The target is a T-cell surface antigen CD2-like protein from Ovalentaria: MEAVLGLMIVLLGVAQGVETYCDGRQDGAQCYGALGGTVDIQLMDSTSEISRYHLLKDSLKILDVKHNKSFHDTTENKFLFFPSNGTFRISSLNRNEHGNYTLQTFDSDGRKSDEWTFKLIFQAPVSSVLLVSECLSQGEMRVSCSSQGGDSPQYSWSLDGRTLTDAELLSGNNKSNNIILKQHVSGHLVCSVRNHVNSVSKEQRICTCVSDTPLGKESIL

The starting design is a helical minibinder of 85 residues: SEDEELLRRLSAIEEELLRRYRAVSRVEQAALEYFDRKEAEEGITPELRAERRYVNEQLIAIIDVLIEKVDIVEAMKEEVRRRLQ

Structure prediction before any mutation:
Amino acid sequence: MEAVLGLMIVLLGVAQGVETYCDGRQDGAQCYGALGGTVDIQLMDSTSEISRYHLLKDSLKILDVKHNKSFHDTTENKFLFFPSNGTFRISSLNRNEHGNYTLQTFDSDGRKSDEWTFKLIFQAPVSSVLLVSECLSQGEMRVSCSSQGGDSPQYSWSLDGRTLTDAELLSGNNKSNNIILKQHVSGHLVCSVRNHVNSVSKEQRICTCVSDTPLGKESIL
Amino acid sequence: SEDEELLRRLSAIEEELLRRYRAVSRVEQAALEYFDRKEAEEGITPELRAERRYVNEQLIAIIDVLIEKVDIVEAMKEEVRRRLQ
């Protein structure tokens, strides 16, 4: 009972806010976040001996780590720093946090010893998927998968729990949003739509089309 | 109430300390840029290195005092909040 309730609470938290992780220790890293969500950015190894570093956004210092103390700008009360694992958390992401971030490390003379940049990029989450099918004159089936919302959607298909293969297709490929299935193809067809912040799927049972009585199933649920 | 007024005054002090911290942080960033430029122009000489270290140490000392004062004010605010509930 307690474990099930705890799991439900975690799942509800995930459903309310998209959480993403970024390894910000690599120069040129592209970190993705959903508007209104949370991103955890790793800036330093937990075992790092670097005792002084700054995090800058648009030339403004937003995190200041000196020796065994740390301080960050609390103006909007949306930043947290976890020094034990070198992680910086940005919550309630909005457009002001988009863009380039620069980490600067320093030696005991105050000279910059290293500097690298990562970029925070927002993507709208995929909200829903519409799956529509139509029988064609010779028993083939056209299936169209479209995303509702979501930036930069990527498509994938599975049939009865396995990756759809070219052997089952007359047109398109496993990454196309429109495909034409060969006749005789049937089963539980799933279209998955994904971007860097989430993924959503829609399932439809596909029955064999016949030339005299074409049958198609629509994704209307 | 007297405690609500004290909390407002402590918050005003904290905001002023944070404003000063942000101002000193801007000076620190300007100093880093100045010395980066000088080192690019002249190379890293013993004199320039010593000057950079001195300025860096002075700015860190000022920042540490400001952070310590913010910590004190936060502790005082927490005591007042405890009395208010």
């Amino acid at each position: 009972m307690e474990a099930v309730l705890g799991l439900m609470i975690v799942l509800l938290g995930v459903a309310q806010g998209v959480e993403t992780y970024c390894d910000g220790r690599q120069d040129g890293a592209q970190c993705y976040g959903a508007l209104g969500g949370t991103v955890d950015i790793q800036l330093m190894d937990s075992t790092s001996e670097i005792s002084r570093y700054h995090l800058l956004k648009d030339s403004l210092k937003i995190l200041d780590v000196k020796h065994n103390k740390s301080f960050h700008d609390t103006t909007e009360n949306k930043f947290l720093f976890f020094p034990s694992n070198g992680t910086f958390r940005i919550s309630s992401l909005n457009r002001n946090e988009h863009g380039n971030y620069t980490l600067q490390t320093f030696d005991s003379d105050g000279r910059k010893s290293d500097e690298w940049t990562f970029k925070l990029i927002f993507q709208a989450p995929v909200s829903s998927v519409l799956l529509v099918s139509e029988c064609l004159s010779q028993g083939e089936m056209r299936v169209s998968c479209s995303s509702q919302g979501g930036d930069s959607p990527q498509y994938s298909w599975s049939l009865d729990g396995r990756t759809l293969t070219d052997a089952e297709l007359l047109s398109g490929n496993n990454k196309s949003n429109n495909i034409i299935l060969k006749q005789h193809v049937s089963g539980h067809l799933v279209c998955s739509v994904r971007n860097h912040v989430n993924s959503v799927s829609k399932e439809q049972r596909i029955c064999t089309c016949v030339s005299d009585t074409p049958l198609g199933k629509e994704s209307i649920l | 109430s007297e405690d609500e007024e004290l909390l407002r005054r402590l918050s005003a002090i904290e905001e002023e300390l944070l404003r000063r911290y942000r101002a000193v942080s801007r000076v620190e960033q300007a100093a880093l840029e100045y010395f980066d430029r000088k080192e690019a122009e002249e190379g890293i000489t013993p004199e320039l290195r010593a000057e950079r270290r001195y300025v860096n140490e002075q700015l860190i000392a000022i920042i540490d005092v400001l952070i310590e004062k913010v910590d004190i004010v936060e502790a005082m605010k927490e005591e007042v909040r405890r009395r208010l509930q």

The site spans strands and loops of the target. The strands carry a charged cluster of Arg52, Lys61, Asp64, Lys66 and Lys69, along with the nonpolar Leu60, Phe71 and Phe106. Loops supply Asp73 to Thr75 and Ser108 to Arg111. All structures here, and all verdicts on whether a change helps or harms binding, are computed rather than measured. Each variant is made from the incumbent, the best design so far.

What does I67M do on the binder's second helix, where Ile67 has no assignable partners because the starting design cannot be placed reliably on the target? The variant ranks about level with the start, which stays the incumbent. A flexible, unbranched side chain leaves the placement just as uncertain.

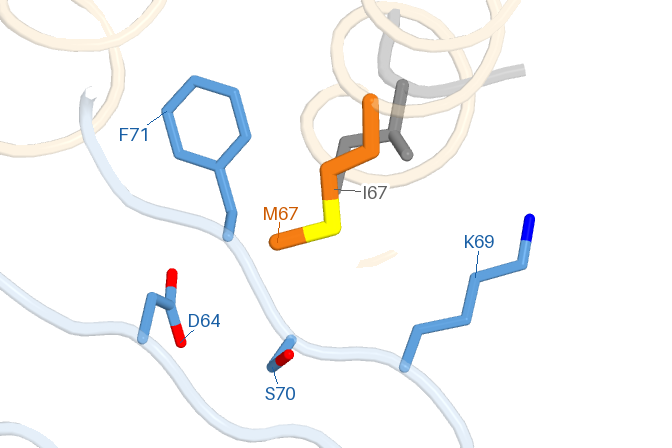
I67M is shown with the old side chain gray, the new one orange, and target Asp64, Lys69, Ser70 and Phe71 blue. Only one of the repeated predictions is pictured each time, with dashes for its possible hydrogen bonds; the description keeps to bonds found in a majority of the models.

How about E28D on the first helix, where the partners of Glu28 are likewise unknown? The ranking hardly moves, and Glu28 stays. Shortening the acid while keeping its charge yields no dependable model of the complex.

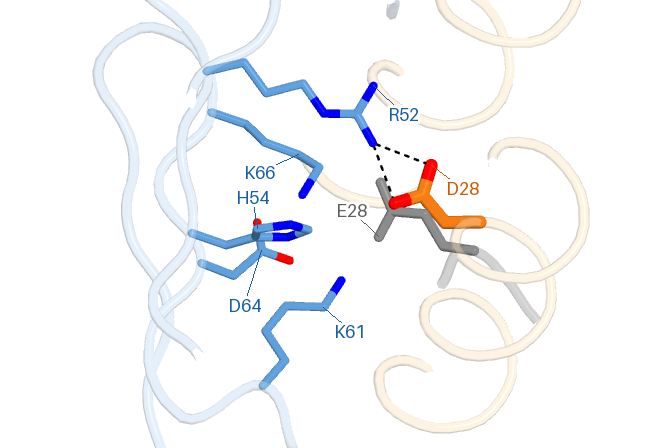
E28D appears with target Arg52, His54, Lys61, Asp64 and Lys66.

What if I67F puts an aromatic ring in place of the still unplaced Ile67? This variant ranks far higher and becomes the incumbent. The binder now has a credible position, with its Phe67 against target Asp64, Lys69, Ser70 and Phe71. The broad ring probably fits this surface in a way isoleucine and methionine do not.

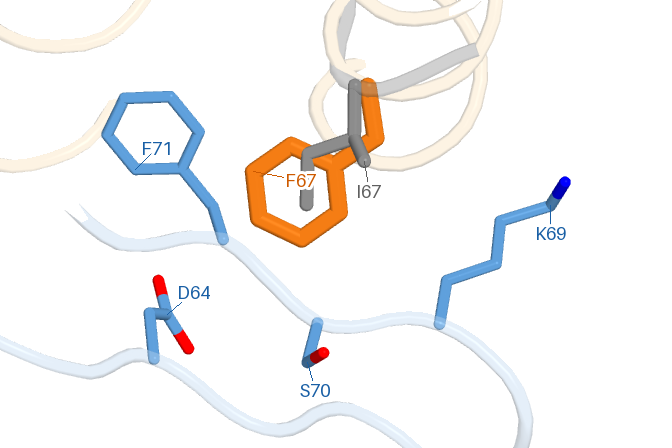
I67F is shown by target Asp64, Lys69, Ser70 and Phe71, with the old binder superimposed on the new pose.

With the ring resting on those residues, what follows when F67Y adds a hydroxyl? The design ranks lower, so Phe67 remains. Tyr67 hydrogen-bonds to the side chain and backbone of target Asp64 and still meets Ser70 and Phe71, but binder Glu28 loses its salt bridge to target Lys66. Accommodating the hydroxyl may cost more than its bonds return.

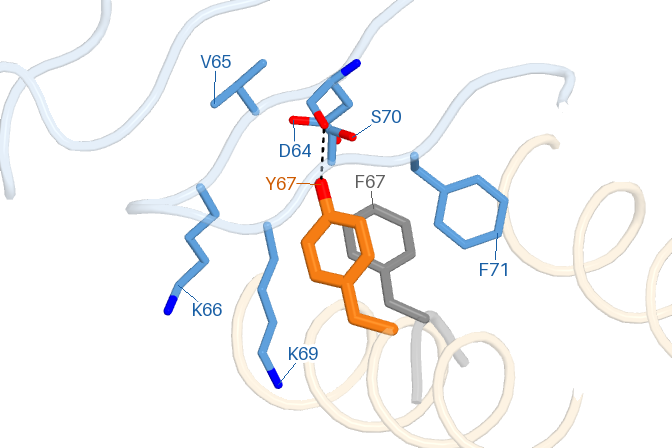
F67Y appears with target Asp64, Lys66, Ser70 and Phe71.

Since Phe67 touches the target's acidic Asp64, how does a positive charge fare in F67R? It ranks below the incumbent and is dropped. Arg67 lies against target Phe71 and Lys69, and repulsion from that lysine is a plausible cause.

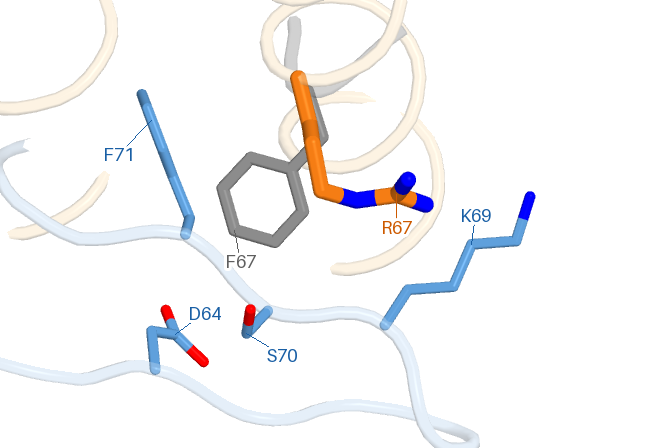
F67R is drawn beside target Asp64, Lys69, Ser70 and Phe71.

On the first helix, Tyr21 hydrogen-bonds to target Asp64 and rests against both it and Phe71, so what comes of Y21R? The ranking falls a long way, and Tyr21 is kept. The binder can no longer be positioned with confidence, suggesting that the tyrosine helps seat it.

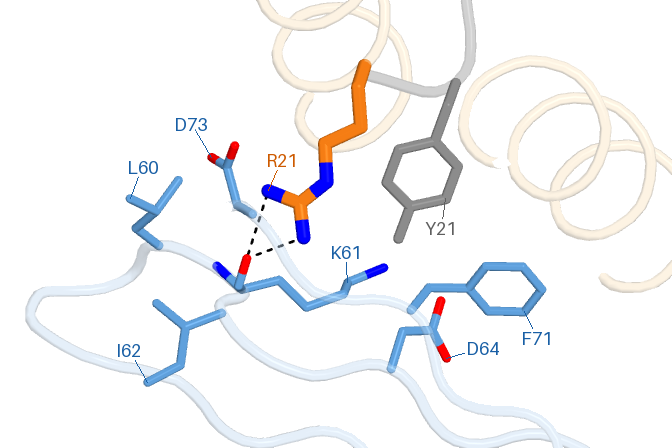
Y21R is shown near target Leu60, Lys61, Asp64, Phe71 and Asp73.

Binder Arg52, on the second helix, hydrogen-bonds to the backbone of target Gly110 and leans on Arg111 despite their like charges. What happens when R52V removes its charge? The variant ranks lower and is set aside. Val52 still touches Arg111, but the backbone bond is gone and first-helix contacts shift. Arginine's reach may be worth more than the repulsion costs.

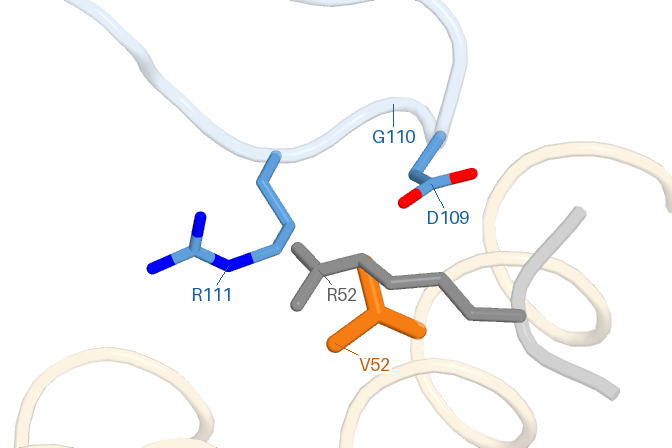
R52V appears with target Asp109, Gly110 and Arg111.

And if R52E reverses the charge of that same binder arginine, beside target Gly110 and Arg111? This too ranks lower, leaving arginine in place. Glu52 does form a salt bridge with Arg111, but binder Asn56 loses contact with target Arg52 and Asp109, amid other rearrangements. An attractive pair apparently need not improve the whole interface.

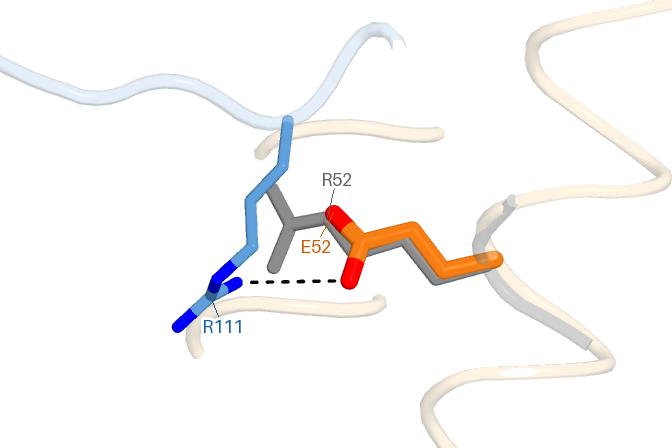
R52E is shown with target Arg111, the old binder overlaid on the new pose.

Farther along the second helix, Glu74 hydrogen-bonds to target Thr74, so how does the reversal E74R fare? It ranks higher, and the incumbent now carries Phe67 and Arg74. The arginine bonds to the backbone of target His72 and Thr74, likely because its long side chain can donate hydrogen bonds to carbonyls, as a charged glutamate cannot. Binder Arg22 also gains a salt bridge with target Asp73, and binder Glu14 meets target Thr75.

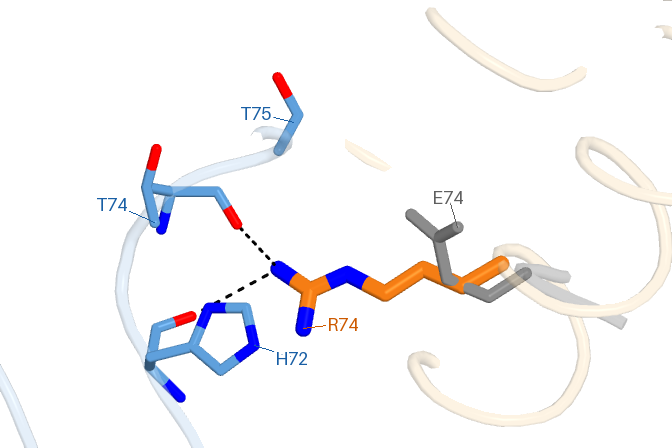
E74R is drawn with target His72, Thr74 and Thr75.

In this incumbent, binder Arg52 still lies against target Arg111, so what does an uncharged ring bring in R52Y? The result ranks far lower and is discarded. Tyr52 touches target Gly110 and Arg111 and bonds to the Gly110 backbone, yet binder Tyr21 loses its hydrogen bonds to target Lys61 and Asp64. The ring may disturb how the whole binder sits.

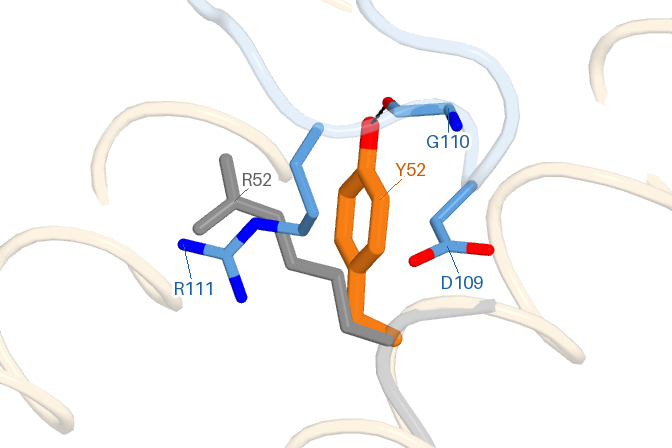
R52Y appears by target Asp109, Gly110 and Arg111, with the old binder fitted onto the new pose.

What of Y21Q + D64W, given that binder Tyr21 engages target Lys61, Asp64 and Phe71, while binder Asp64 on the second helix forms a salt bridge with target Lys66? The pair lands far below the incumbent, and neither change is kept. Gln21 only grazes Lys61, and Trp64 rests on target Lys66 and Lys69 with no charge to pair. Either the lost ring or the lost bridge could be responsible, or both.

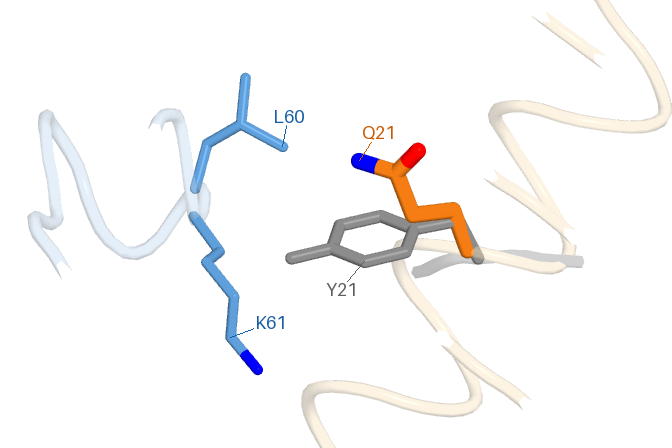
Y21Q is shown near target Leu60 and Lys61, with the old binder superimposed on the new pose.

Binder Phe67 now covers target Asp64, Ser70 and Phe71, so how does a small amide do in F67N? It ranks much lower, and the incumbent stands. Asn67 retains only the Phe71 contact and is probably too short to engage the rest of the patch.

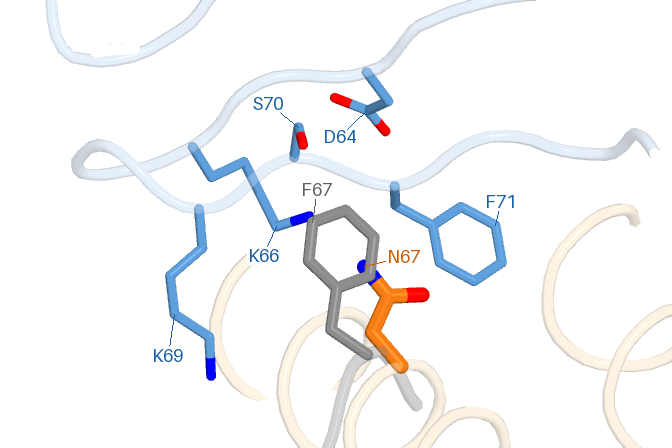
F67N appears with target Asp64, Lys66, Lys69, Ser70 and Phe71.

What happens with R22K + F67V, which replaces both that ring and the first-helix arginine paired with target Asp73? The ranking drops steeply, so both changes are left behind. Lys22 touches Asp73 without a salt bridge, and Val67 reaches only target Phe71. Short reach at binder position 67 would echo the asparagine result, though the two effects cannot be separated.

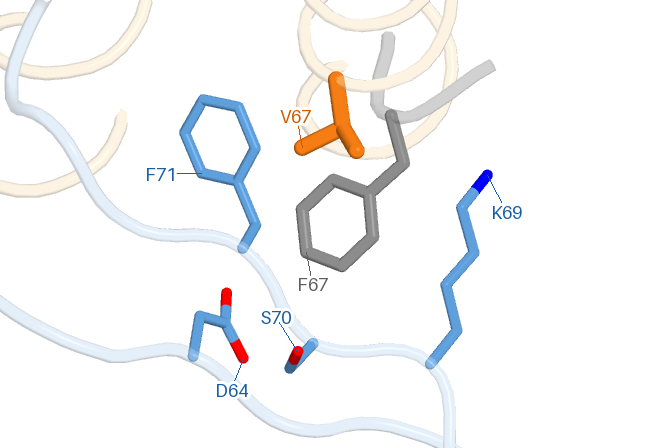
F67V is drawn beside target Asp64, Lys69, Ser70 and Phe71.

And S25N + F67Q, where first-helix Ser25 hydrogen-bonds to target Lys61 and Phe67 lies on target Asp64, Ser70 and Phe71? This variant ranks higher, and both changes enter the incumbent. Asn25 keeps the bond to Lys61 and also nestles against it. Gln67 holds on to Phe71 and hydrogen-bonds to target Asp64 and Lys66, although binder Tyr21 gives up its own hydrogen bonds. Glutamine's extra methylene may provide the reach asparagine lacks, but neither change can be credited alone.

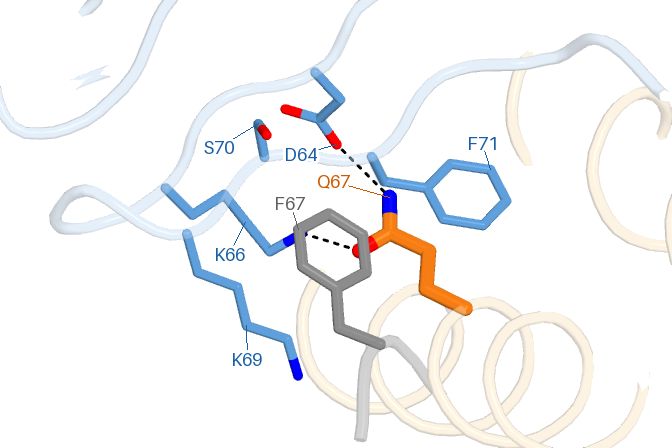
F67Q is shown with target Asp64, Lys66, Lys69, Ser70 and Phe71.

With binder Asp64 still paired to target Lys66, what is the effect of D64A? The design ranks lower, and the aspartate stays. Ala64 makes no consistent contact with the target, which suggests that the salt bridge contributes to predicted binding.

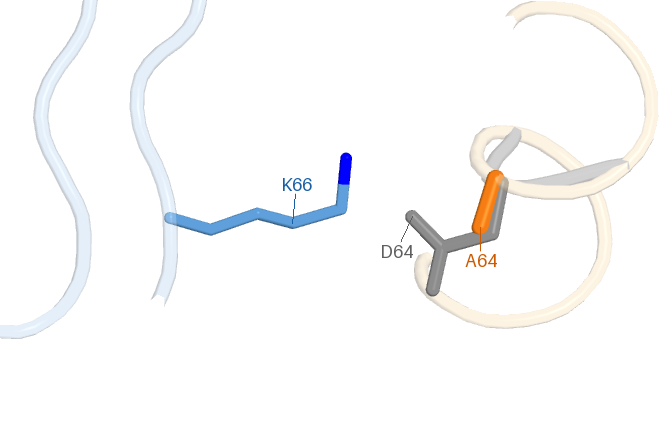
D64A appears with target Lys66, the old binder overlaid on the new pose.

How does R74I fare, putting a nonpolar side chain where binder Arg74 bonds to the backbone of target His72 and Thr74? It falls below the incumbent, so Arg74 is retained. Ile74 touches Thr74, but its side chain cannot donate hydrogen bonds, which probably explains the decline.

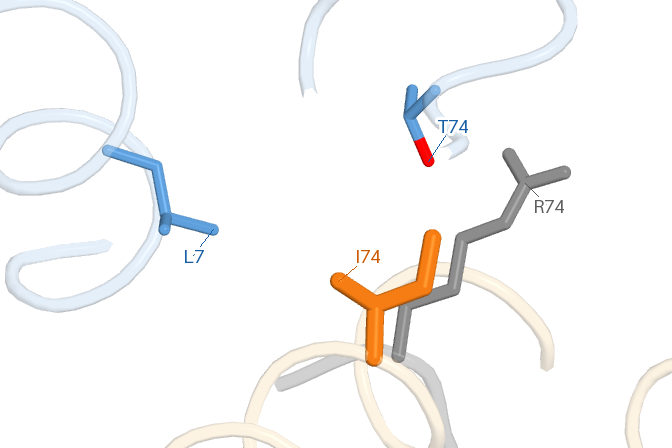
R74I is shown with target Leu7 and Thr74, the old binder fitted onto the new pose.

The best design overall carries S25N + I67Q + E74R, ranks far higher than the start and has a confidently predicted interface: SEDEELLRRLSAIEEELLRRYRAVNRVEQAALEYFDRKEAEEGITPELRAERRYVNEQLIAIIDVLQEKVDIVRAMKEEVRRRLQ

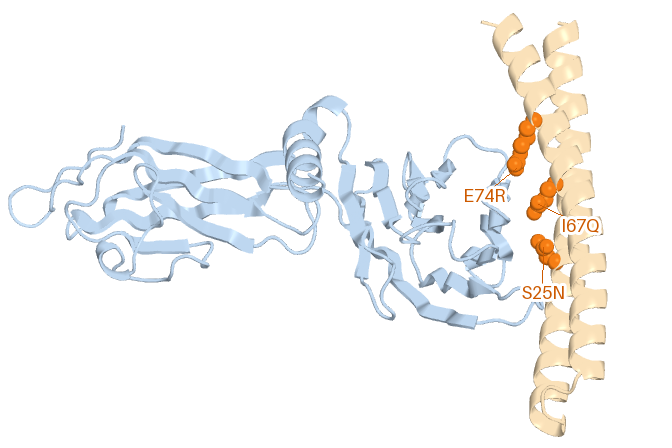
The whole final complex is shown with the target pale blue, the binder pale orange, and side chains that differ from the start as orange spheres.

What, then, does this target want from a binder? The predictions favor surrounding target Phe71 with binder Leu18, Tyr21, Val70 and a well-fitting side chain at position 67. Phenylalanine serves there, and glutamine accompanied by Asn25 ranks higher still. Around that center, they favor an acid at binder position 64 facing target Lys66, an arginine at 74 reaching the target backbone, and an arginine at 52 despite the like charge nearby. Binder Arg22, paired with target Asp73, also looks worth keeping, though it is never changed alone.

The predictions disfavor short side chains, arginine or tyrosine at binder position 67, loss of the ring at 21, and valine, glutamate or tyrosine at 52. They also caution against judging a new hydrogen bond or salt bridge in isolation, since it can arrive at the expense of contacts elsewhere.